# A nanobody against arsenate reductase

The target was an arsenate reductase from Alphaproteobacteria, a type of enzyme that converts arsenate to arsenite.

Target sequence, possibly a single domain: MSDADFPVVIYHNPNCGTSRNVLSMVRSVGYEPKVIEYLQAGWSHEQLRELAGEAGLTLSQLMREKGTPAEELGLLRDGVSEDQILDAMVAHPILVNRPLVVTPLGVKLCRPSEIVFELLERKPESFTKEDGEVVHLTAQP

Starting binder, a 115-residue nanobody (VHH): QLQLVESGGGLVQAGGSMRLSCAASRNTFNIIMGWHRQAPGKQRELVAKIFAGVTDYADSVKGRFTISRDNTKNTVYLQMNSLKVEDTAVYYCAADDGREGRDYWGQGTQVTVSS

Backbone model:
Amino acid sequence: MSDADFPVVIYHNPNCGTSRNVLSMVRSVGYEPKVIEYLQAGWSHEQLRELAGEAGLTLSQLMREKGTPAEELGLLRDGVSEDQILDAMVAHPILVNRPLVVTPLGVKLCRPSEIVFELLERKPESFTKEDGEVVHLTAQP
Amino acid sequence: QLQLVESGGGLVQAGGSMRLSCAASRNTFNIIMGWHRQAPGKQRELVAKIFAGVTDYADSVKGRFTISRDNTKNTVYLQMNSLKVEDTAVYYCAADDGREGRDYWGQGTQVTVSS
Repeated sequence: MSDADFPVVIYHNPNCGTSRNVLSMVRSVGYEPKVIEYLQAGWSHEQLRELAGEAGLTLSQLMREKGTPAEELGLLRDGVSEDQILDAMVAHPILVNRPLVVTPLGVKLCRPSEIVFELLERKPESFTKEDGEVVHLTAQP
Repeated sequence: QLQLVESGGGLVQAGGSMRLSCAASRNTFNIIMGWHRQAPGKQRELVAKIFAGVTDYADSVKGRFTISRDNTKNTVYLQMNSLKVEDTAVYYCAADDGREGRDYWGQGTQVTVSS
């Protein structure tokens, strides 16, 4: 017998408006997500490889540049390897962009936040973000 | 559909270790994978589960058992350490595709822990 839950996992940064909007969007349509504050939990090498691969992203594409030590660590140069970025992300969790969301429908970096609705089986007609921006969405058939 | 095949069970002394394997017929990253066990005369119980790299364990096995996944082999493992006689059971690999509300089960593998 299965638990009929639709699992939602959010790799969350509470100091990030996009991450907060995604959490609110998921809750607004009735899901109870598992929230992982990755700055505290950290990352493993295997975890990051899996998340990036399932999202269809290189680690370079997953990397957060502004507000991180990415430039200071030399990670923005041509020729930096994926392994170098991976090691840096494990050492400095803030380098991983946010929020990453995982559901049975896939893995996505939800920037902008409304991308999260591509990973859910429900969505509202519209959603109002923290800054007052209204996103208009189409009801699913 | 999803097919699950367990292996790795057998007889082991108390205090010993054993690794169970569950080979899946396709990628299970976005599926809740788990191990359940059923001792004689008891109800089947959840032992461990994994979804998207996030794990959860029954209290009775925390610190002794580790669930893991190898995506390249579509295989989920249960590493069982510090085994106790009370861990004796048939162990079942299970998959919960929450999207369709379907359960998939392996045939089970016997683990017997002798004192």

The site on the target spanned strands carrying Val9 and Val102, a helical stretch from Glu46 to Glu54, the loop around Pro104, and the N-terminal segment. Numbering is sequential along each chain and follows no antibody scheme. All structures and outcomes here were computed, and none was tested experimentally.

## The CDR1 loop

With F29A in CDR1, the binder was expected to bind less tightly than the starting design. Neither could be placed reliably on the target, so no contacts explained the cost of removing the ring. Phe29 stayed.

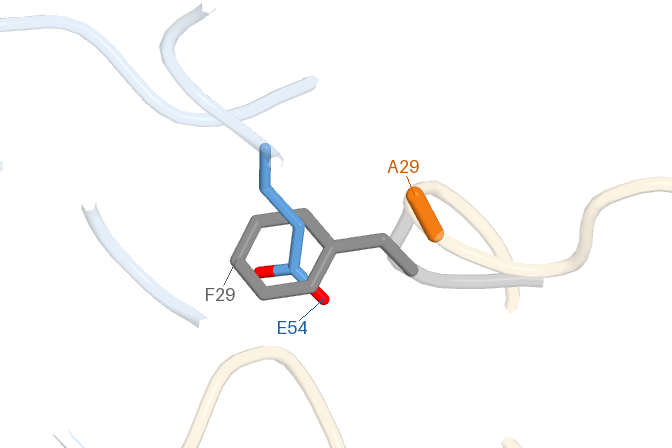
F29A near target Glu54, with the old binder laid onto the new pose, the old side chain in gray, the new one in orange and the target in blue. Here and below, any dashes link polar atoms that lie close in one sampled model; only those that persist from model to model count as bonds in the text.

The next variant carried N30L, also in CDR1, and was predicted to be strongly stabilizing for binding. Where the Asn30 binder had no settled position, this one docked with Leu30 against target Pro104 and Gly106. A nonpolar side chain probably suited the proline ring and the flat surface at glycine better than a polar amide did. This became the best design so far.

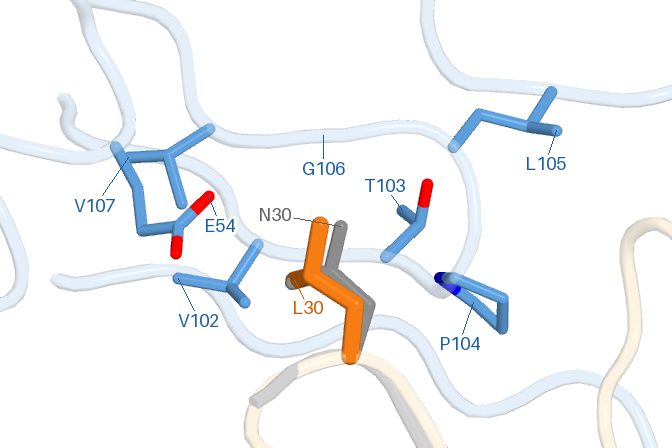
N30L beside target Glu54 and the stretch from Val102 to Val107.

## CDR2 and its CDR1 neighbours

Predicted affinity for F51Y, in CDR2, was severely compromised. The binder's Phe51 had rested on a largely nonpolar patch formed by target Pro7, Val9, Val102, Thr103 and Pro104, whereas the tyrosine variant had no dependable placement. Tyrosine adds only a hydroxyl, which suggests that the patch lacked either room or a hydrogen-bond partner for it.

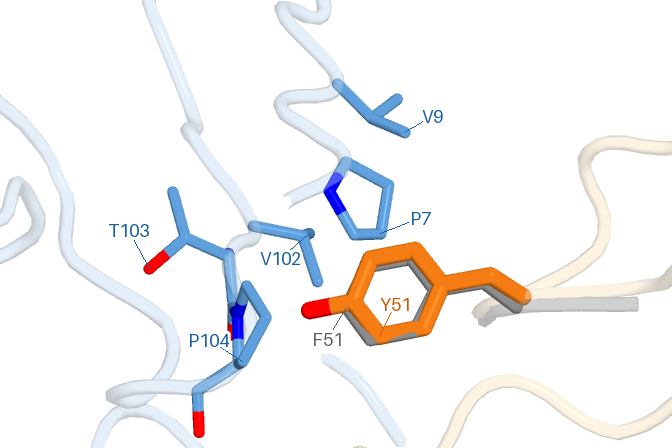
F51Y among target Pro7, Val9, Val102, Thr103 and Pro104.

Incorporating L30G was predicted to reduce affinity sharply. The leucine that had covered target Pro104 and Gly106 was gone, and the binding position became uncertain again. Like the asparagine result, this pointed to a need for nonpolar bulk here, and Leu30 was kept.

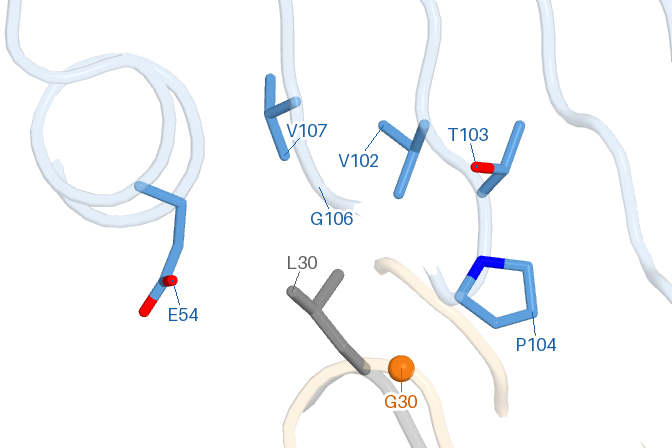
L30G with target Pro104, Gly106 and nearby residues.

Following F51W and V54W together in CDR2, the modelled complex showed greatly impaired binding. Phe51 had occupied the nonpolar patch and Val54 had leaned on target Val9 and Lys34, but with two tryptophans no clear binding mode emerged. The larger rings may have crowded the strands, although neither substitution could be blamed separately. Both were dropped.

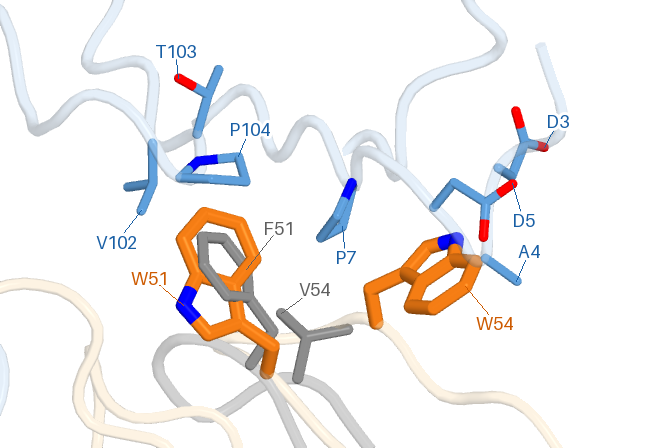
F51W and V54W with target residues including Asp5, Pro7, Val102 and Pro104.

Compared with the best design so far, the binder carrying F51L showed a large predicted loss of affinity. It no longer settled on the patch that Phe51 had covered. Hydrophobicity alone was apparently insufficient, perhaps because a branched leucine cannot reproduce the broad, flat face of a phenyl ring.

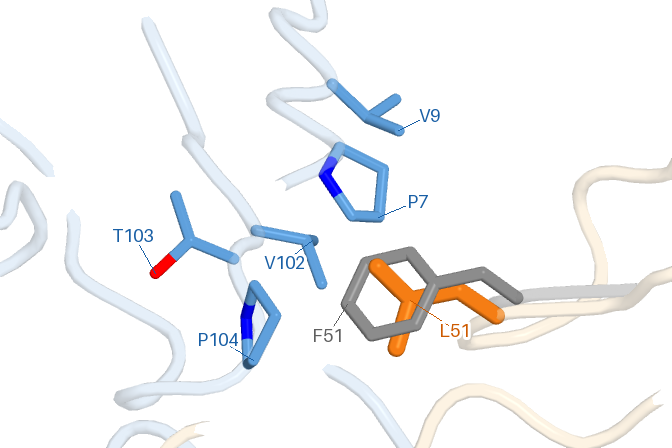
F51L with target Pro7, Val9 and Val102 to Pro104.

With F29G in CDR1, the binder was expected to bind far less tightly. Phe29 had lain along target Glu50 and Glu54, and the glycine variant could not be positioned with confidence. Although glutamates are charged at the tip, their methylene groups offer a surface for packing. Glycine probably gave up that packing and may also have loosened the loop, so Phe29 remained.

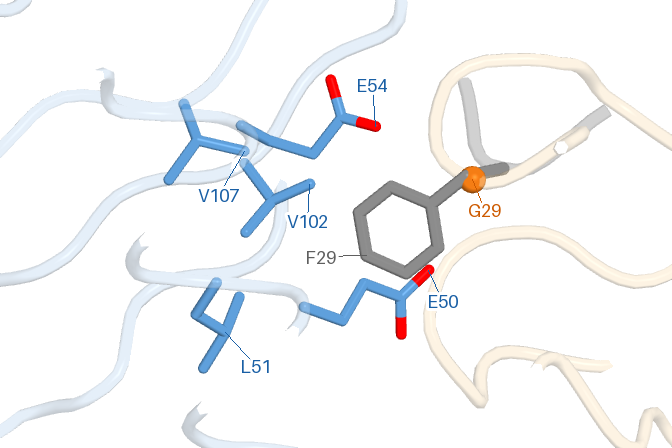
F29G near target Glu50, Leu51, Glu54, Val102 and Val107.

Back in CDR2, F51V was computed to be strongly destabilizing for binding. The ring's contacts with the target's strands and prolines gave way to an undefined arrangement. Valine is shorter even than leucine and presumably could not span the patch, and it was not carried forward.

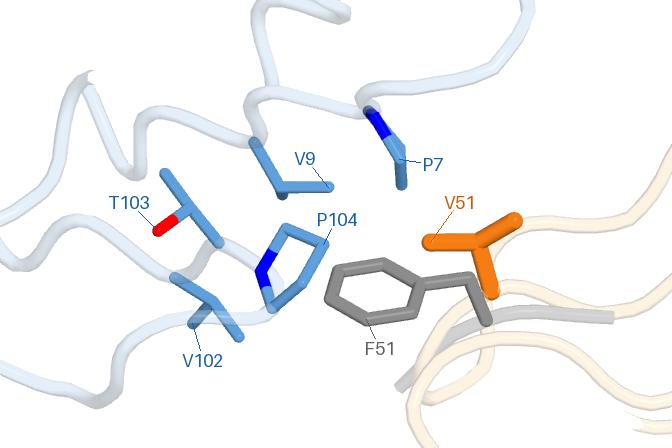
F51V laid onto the earlier design's pose, with target Pro7, Val9 and Val102 to Pro104.

Predicted affinity for A52F in CDR2 combined with R102A in CDR3 was heavily compromised. Ala52 had only grazed target Tyr11 and Val102, while Phe52 pressed against target Leu51 and Val102. Binder position 102 made no lasting contact as either arginine or alanine.

Elsewhere, binder Lys49 gained a salt bridge to target Asp5 and binder Arg99 a hydrogen bond to the backbone of target Leu105, while Phe51 lost its contact with target Val9. These changes did not readily explain so large a setback, and the two substitutions could not be separated. Neither was kept.

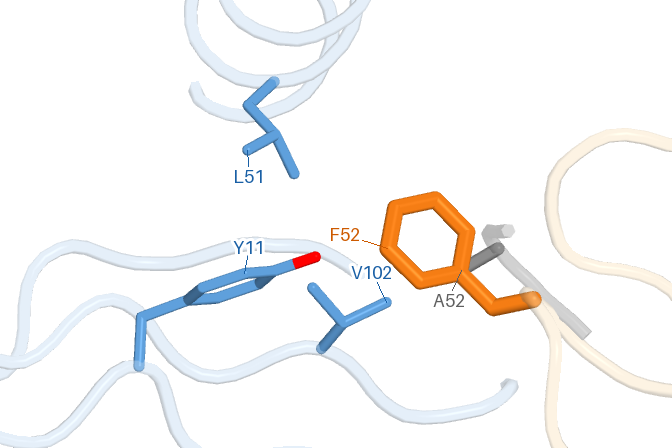
A52F beside target Tyr11, Leu51 and Val102.

Following A52G alone, the modelled complex showed essentially unchanged binding. Gly52 still brushed target Tyr11 but lost alanine's faint contact with target Val102, suggesting that the methyl group contributed little. The best design so far retained Ala52.

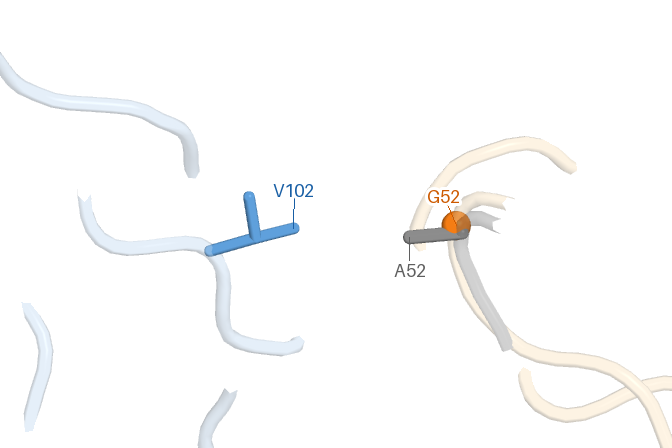
A52G next to target Val102.

Relative to that design, the binder carrying F51Q showed a steep loss of predicted affinity. Its placement on the target was unresolved. Glutamine has reach, but putting its amide where Phe51 had met valines and prolines would probably mean shedding water with little in return. Phe51 stayed.

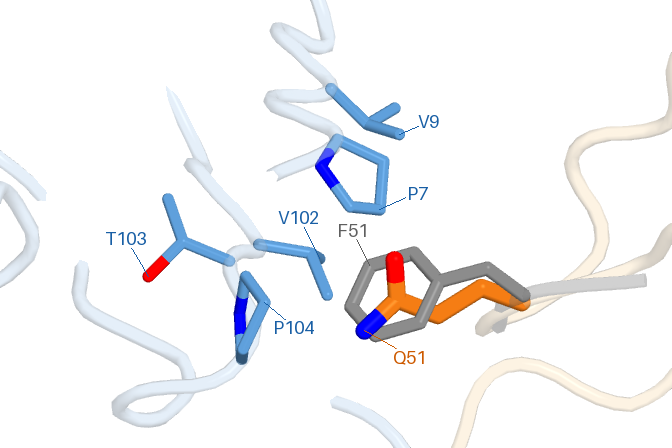
F51Q with target Pro7, Val9, Val102, Thr103 and Pro104.

## CDR3 and the helix-facing side

With G98K in CDR3, the binder was expected to bind much more tightly. Gly98 had made only glancing contact with target Pro104 and Glu121. Lys98 formed a hydrogen bond to the backbone of target Asp5 and lay against Phe6 and Pro104. No salt bridge was seen, so the gain plausibly came from tying CDR3 to the target's N-terminal segment through packing and hydrogen bonding. The binder with N30L and G98K became the best design so far.

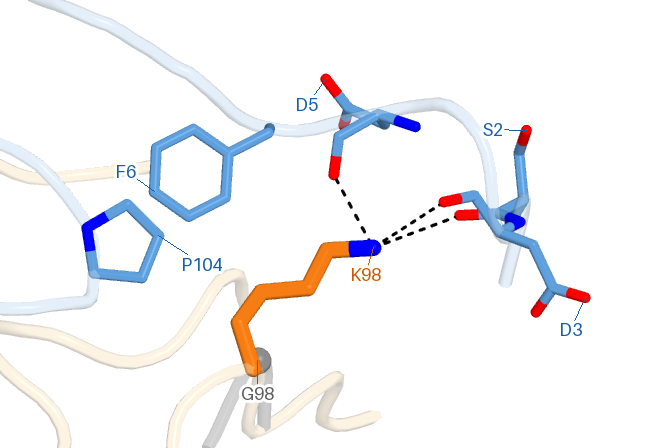
G98K with target Ser2, Asp3, Asp5, Phe6 and Pro104.

Incorporating F29I into CDR1 was predicted to leave affinity about the same. Ile29 kept the contact with target Glu54 but not the one with Glu50. Meanwhile binder Ile32 reached target Pro104, and Phe51 lost touch with target Val9. Together with the alanine and glycine results, this suggested that position 29 needed a sizeable nonpolar side chain, though not necessarily a ring. Phe29 was carried forward.

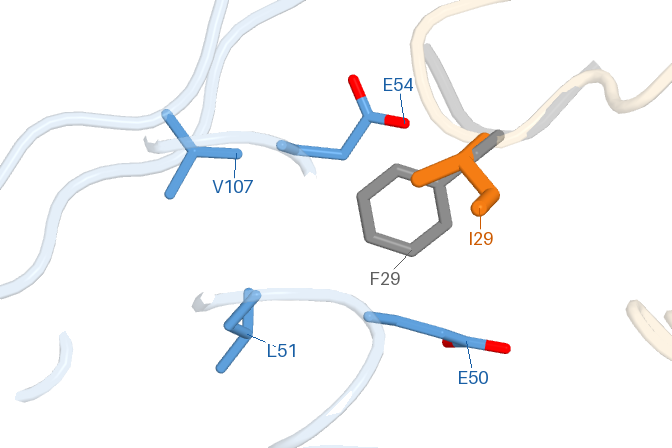
F29I near target Glu50, Leu51, Glu54 and Val107.

The variant pairing D96G with K98S, both in CDR3, was computed to be destabilizing for binding. Asp96 had no persistent target contact, and Gly96 only skimmed target Met1. Ser98 preserved the hydrogen bond to the Asp5 backbone and the packing against Phe6 and Pro104, while binder Ile32 and Arg99 gained contacts with target Asp5 and Pro104, respectively.

The contacts therefore did not account for the decline. Serine may have buried less surface than lysine, or glycine may have made the loop too flexible. Both substitutions were set aside.

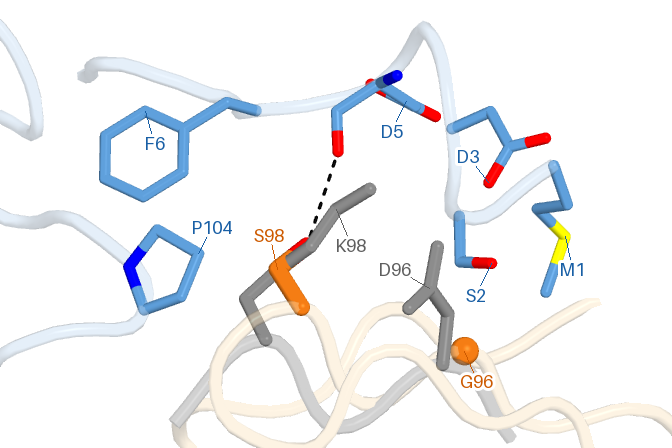
D96G and K98S with target residues including Met1, Asp5, Phe6 and Pro104.

Predicted affinity for G34L in CDR1 together with G53F in CDR2 was improved. Neither glycine had engaged the target consistently, and nor did Leu34, but Phe53 lay across Glu46, Gln47, Glu50 and Leu51 of the target helix. The binder shifted, and its Leu30 gave up a contact with target Glu54.

Covering the helix's leucine and the carbon stems of its polar neighbours was a plausible source of the gain. Leu34 could also have acted within the nanobody, however, so the credit belonged to the pair, and both were kept.

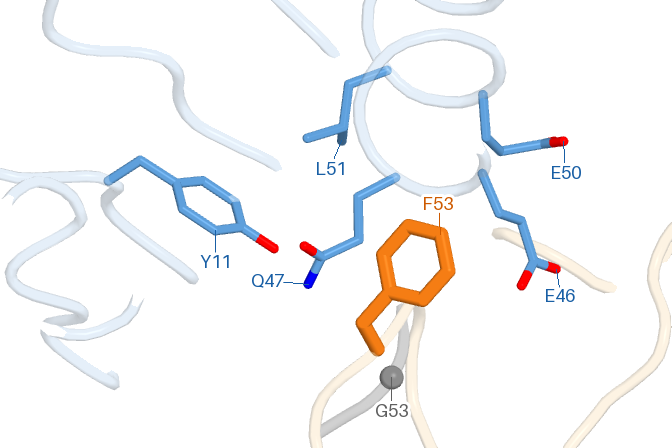
G53F with target Tyr11, Glu46, Gln47, Glu50 and Leu51.

## The whole interface

The best design overall carried N30L, G34L, G53F and G98K. It was predicted to bind far better than the start, through a confidently modelled interface.

Final sequence: QLQLVESGGGLVQAGGSMRLSCAASRNTFLIIMLWHRQAPGKQRELVAKIFAFVTDYADSVKGRFTISRDNTKNTVYLQMNSLKVEDTAVYYCAADDKREGRDYWGQGTQVTVSS

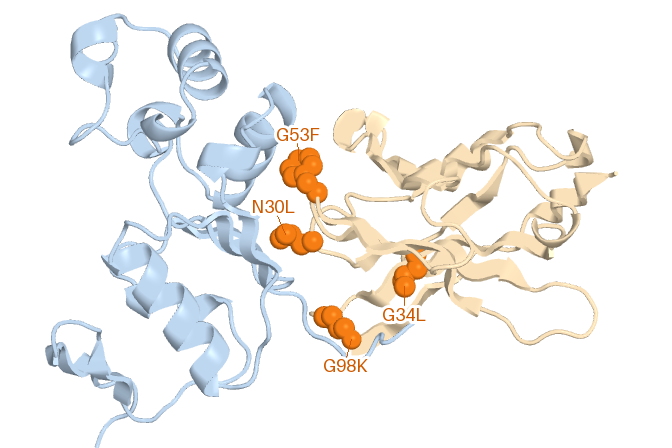
The final complex, with the target in pale blue, the binder in pale orange and the side chains that differ from the start as orange spheres.

The predictions favored a mostly nonpolar binding face centred on Phe51, over the target patch around Val9, Val102 and Pro104. Beside it they favored leucine at binder position 30 against target Pro104 and Gly106, and a bulky nonpolar residue, phenylalanine or isoleucine, at 29 against the helix. At the edges they favored Lys98, reaching the backbone of target Asp5, and Phe53 on the helix, assessed only alongside Leu34. Binder position 52 accepted alanine or glycine.

The predictions argued against shrinking position 29 to alanine or glycine, placing asparagine or glycine at 30, and pairing A52F with R102A or D96G with K98S. Most consistently, they argued against replacing Phe51, since every variant that did so fared far worse, whether the new side chain was smaller, larger or more polar.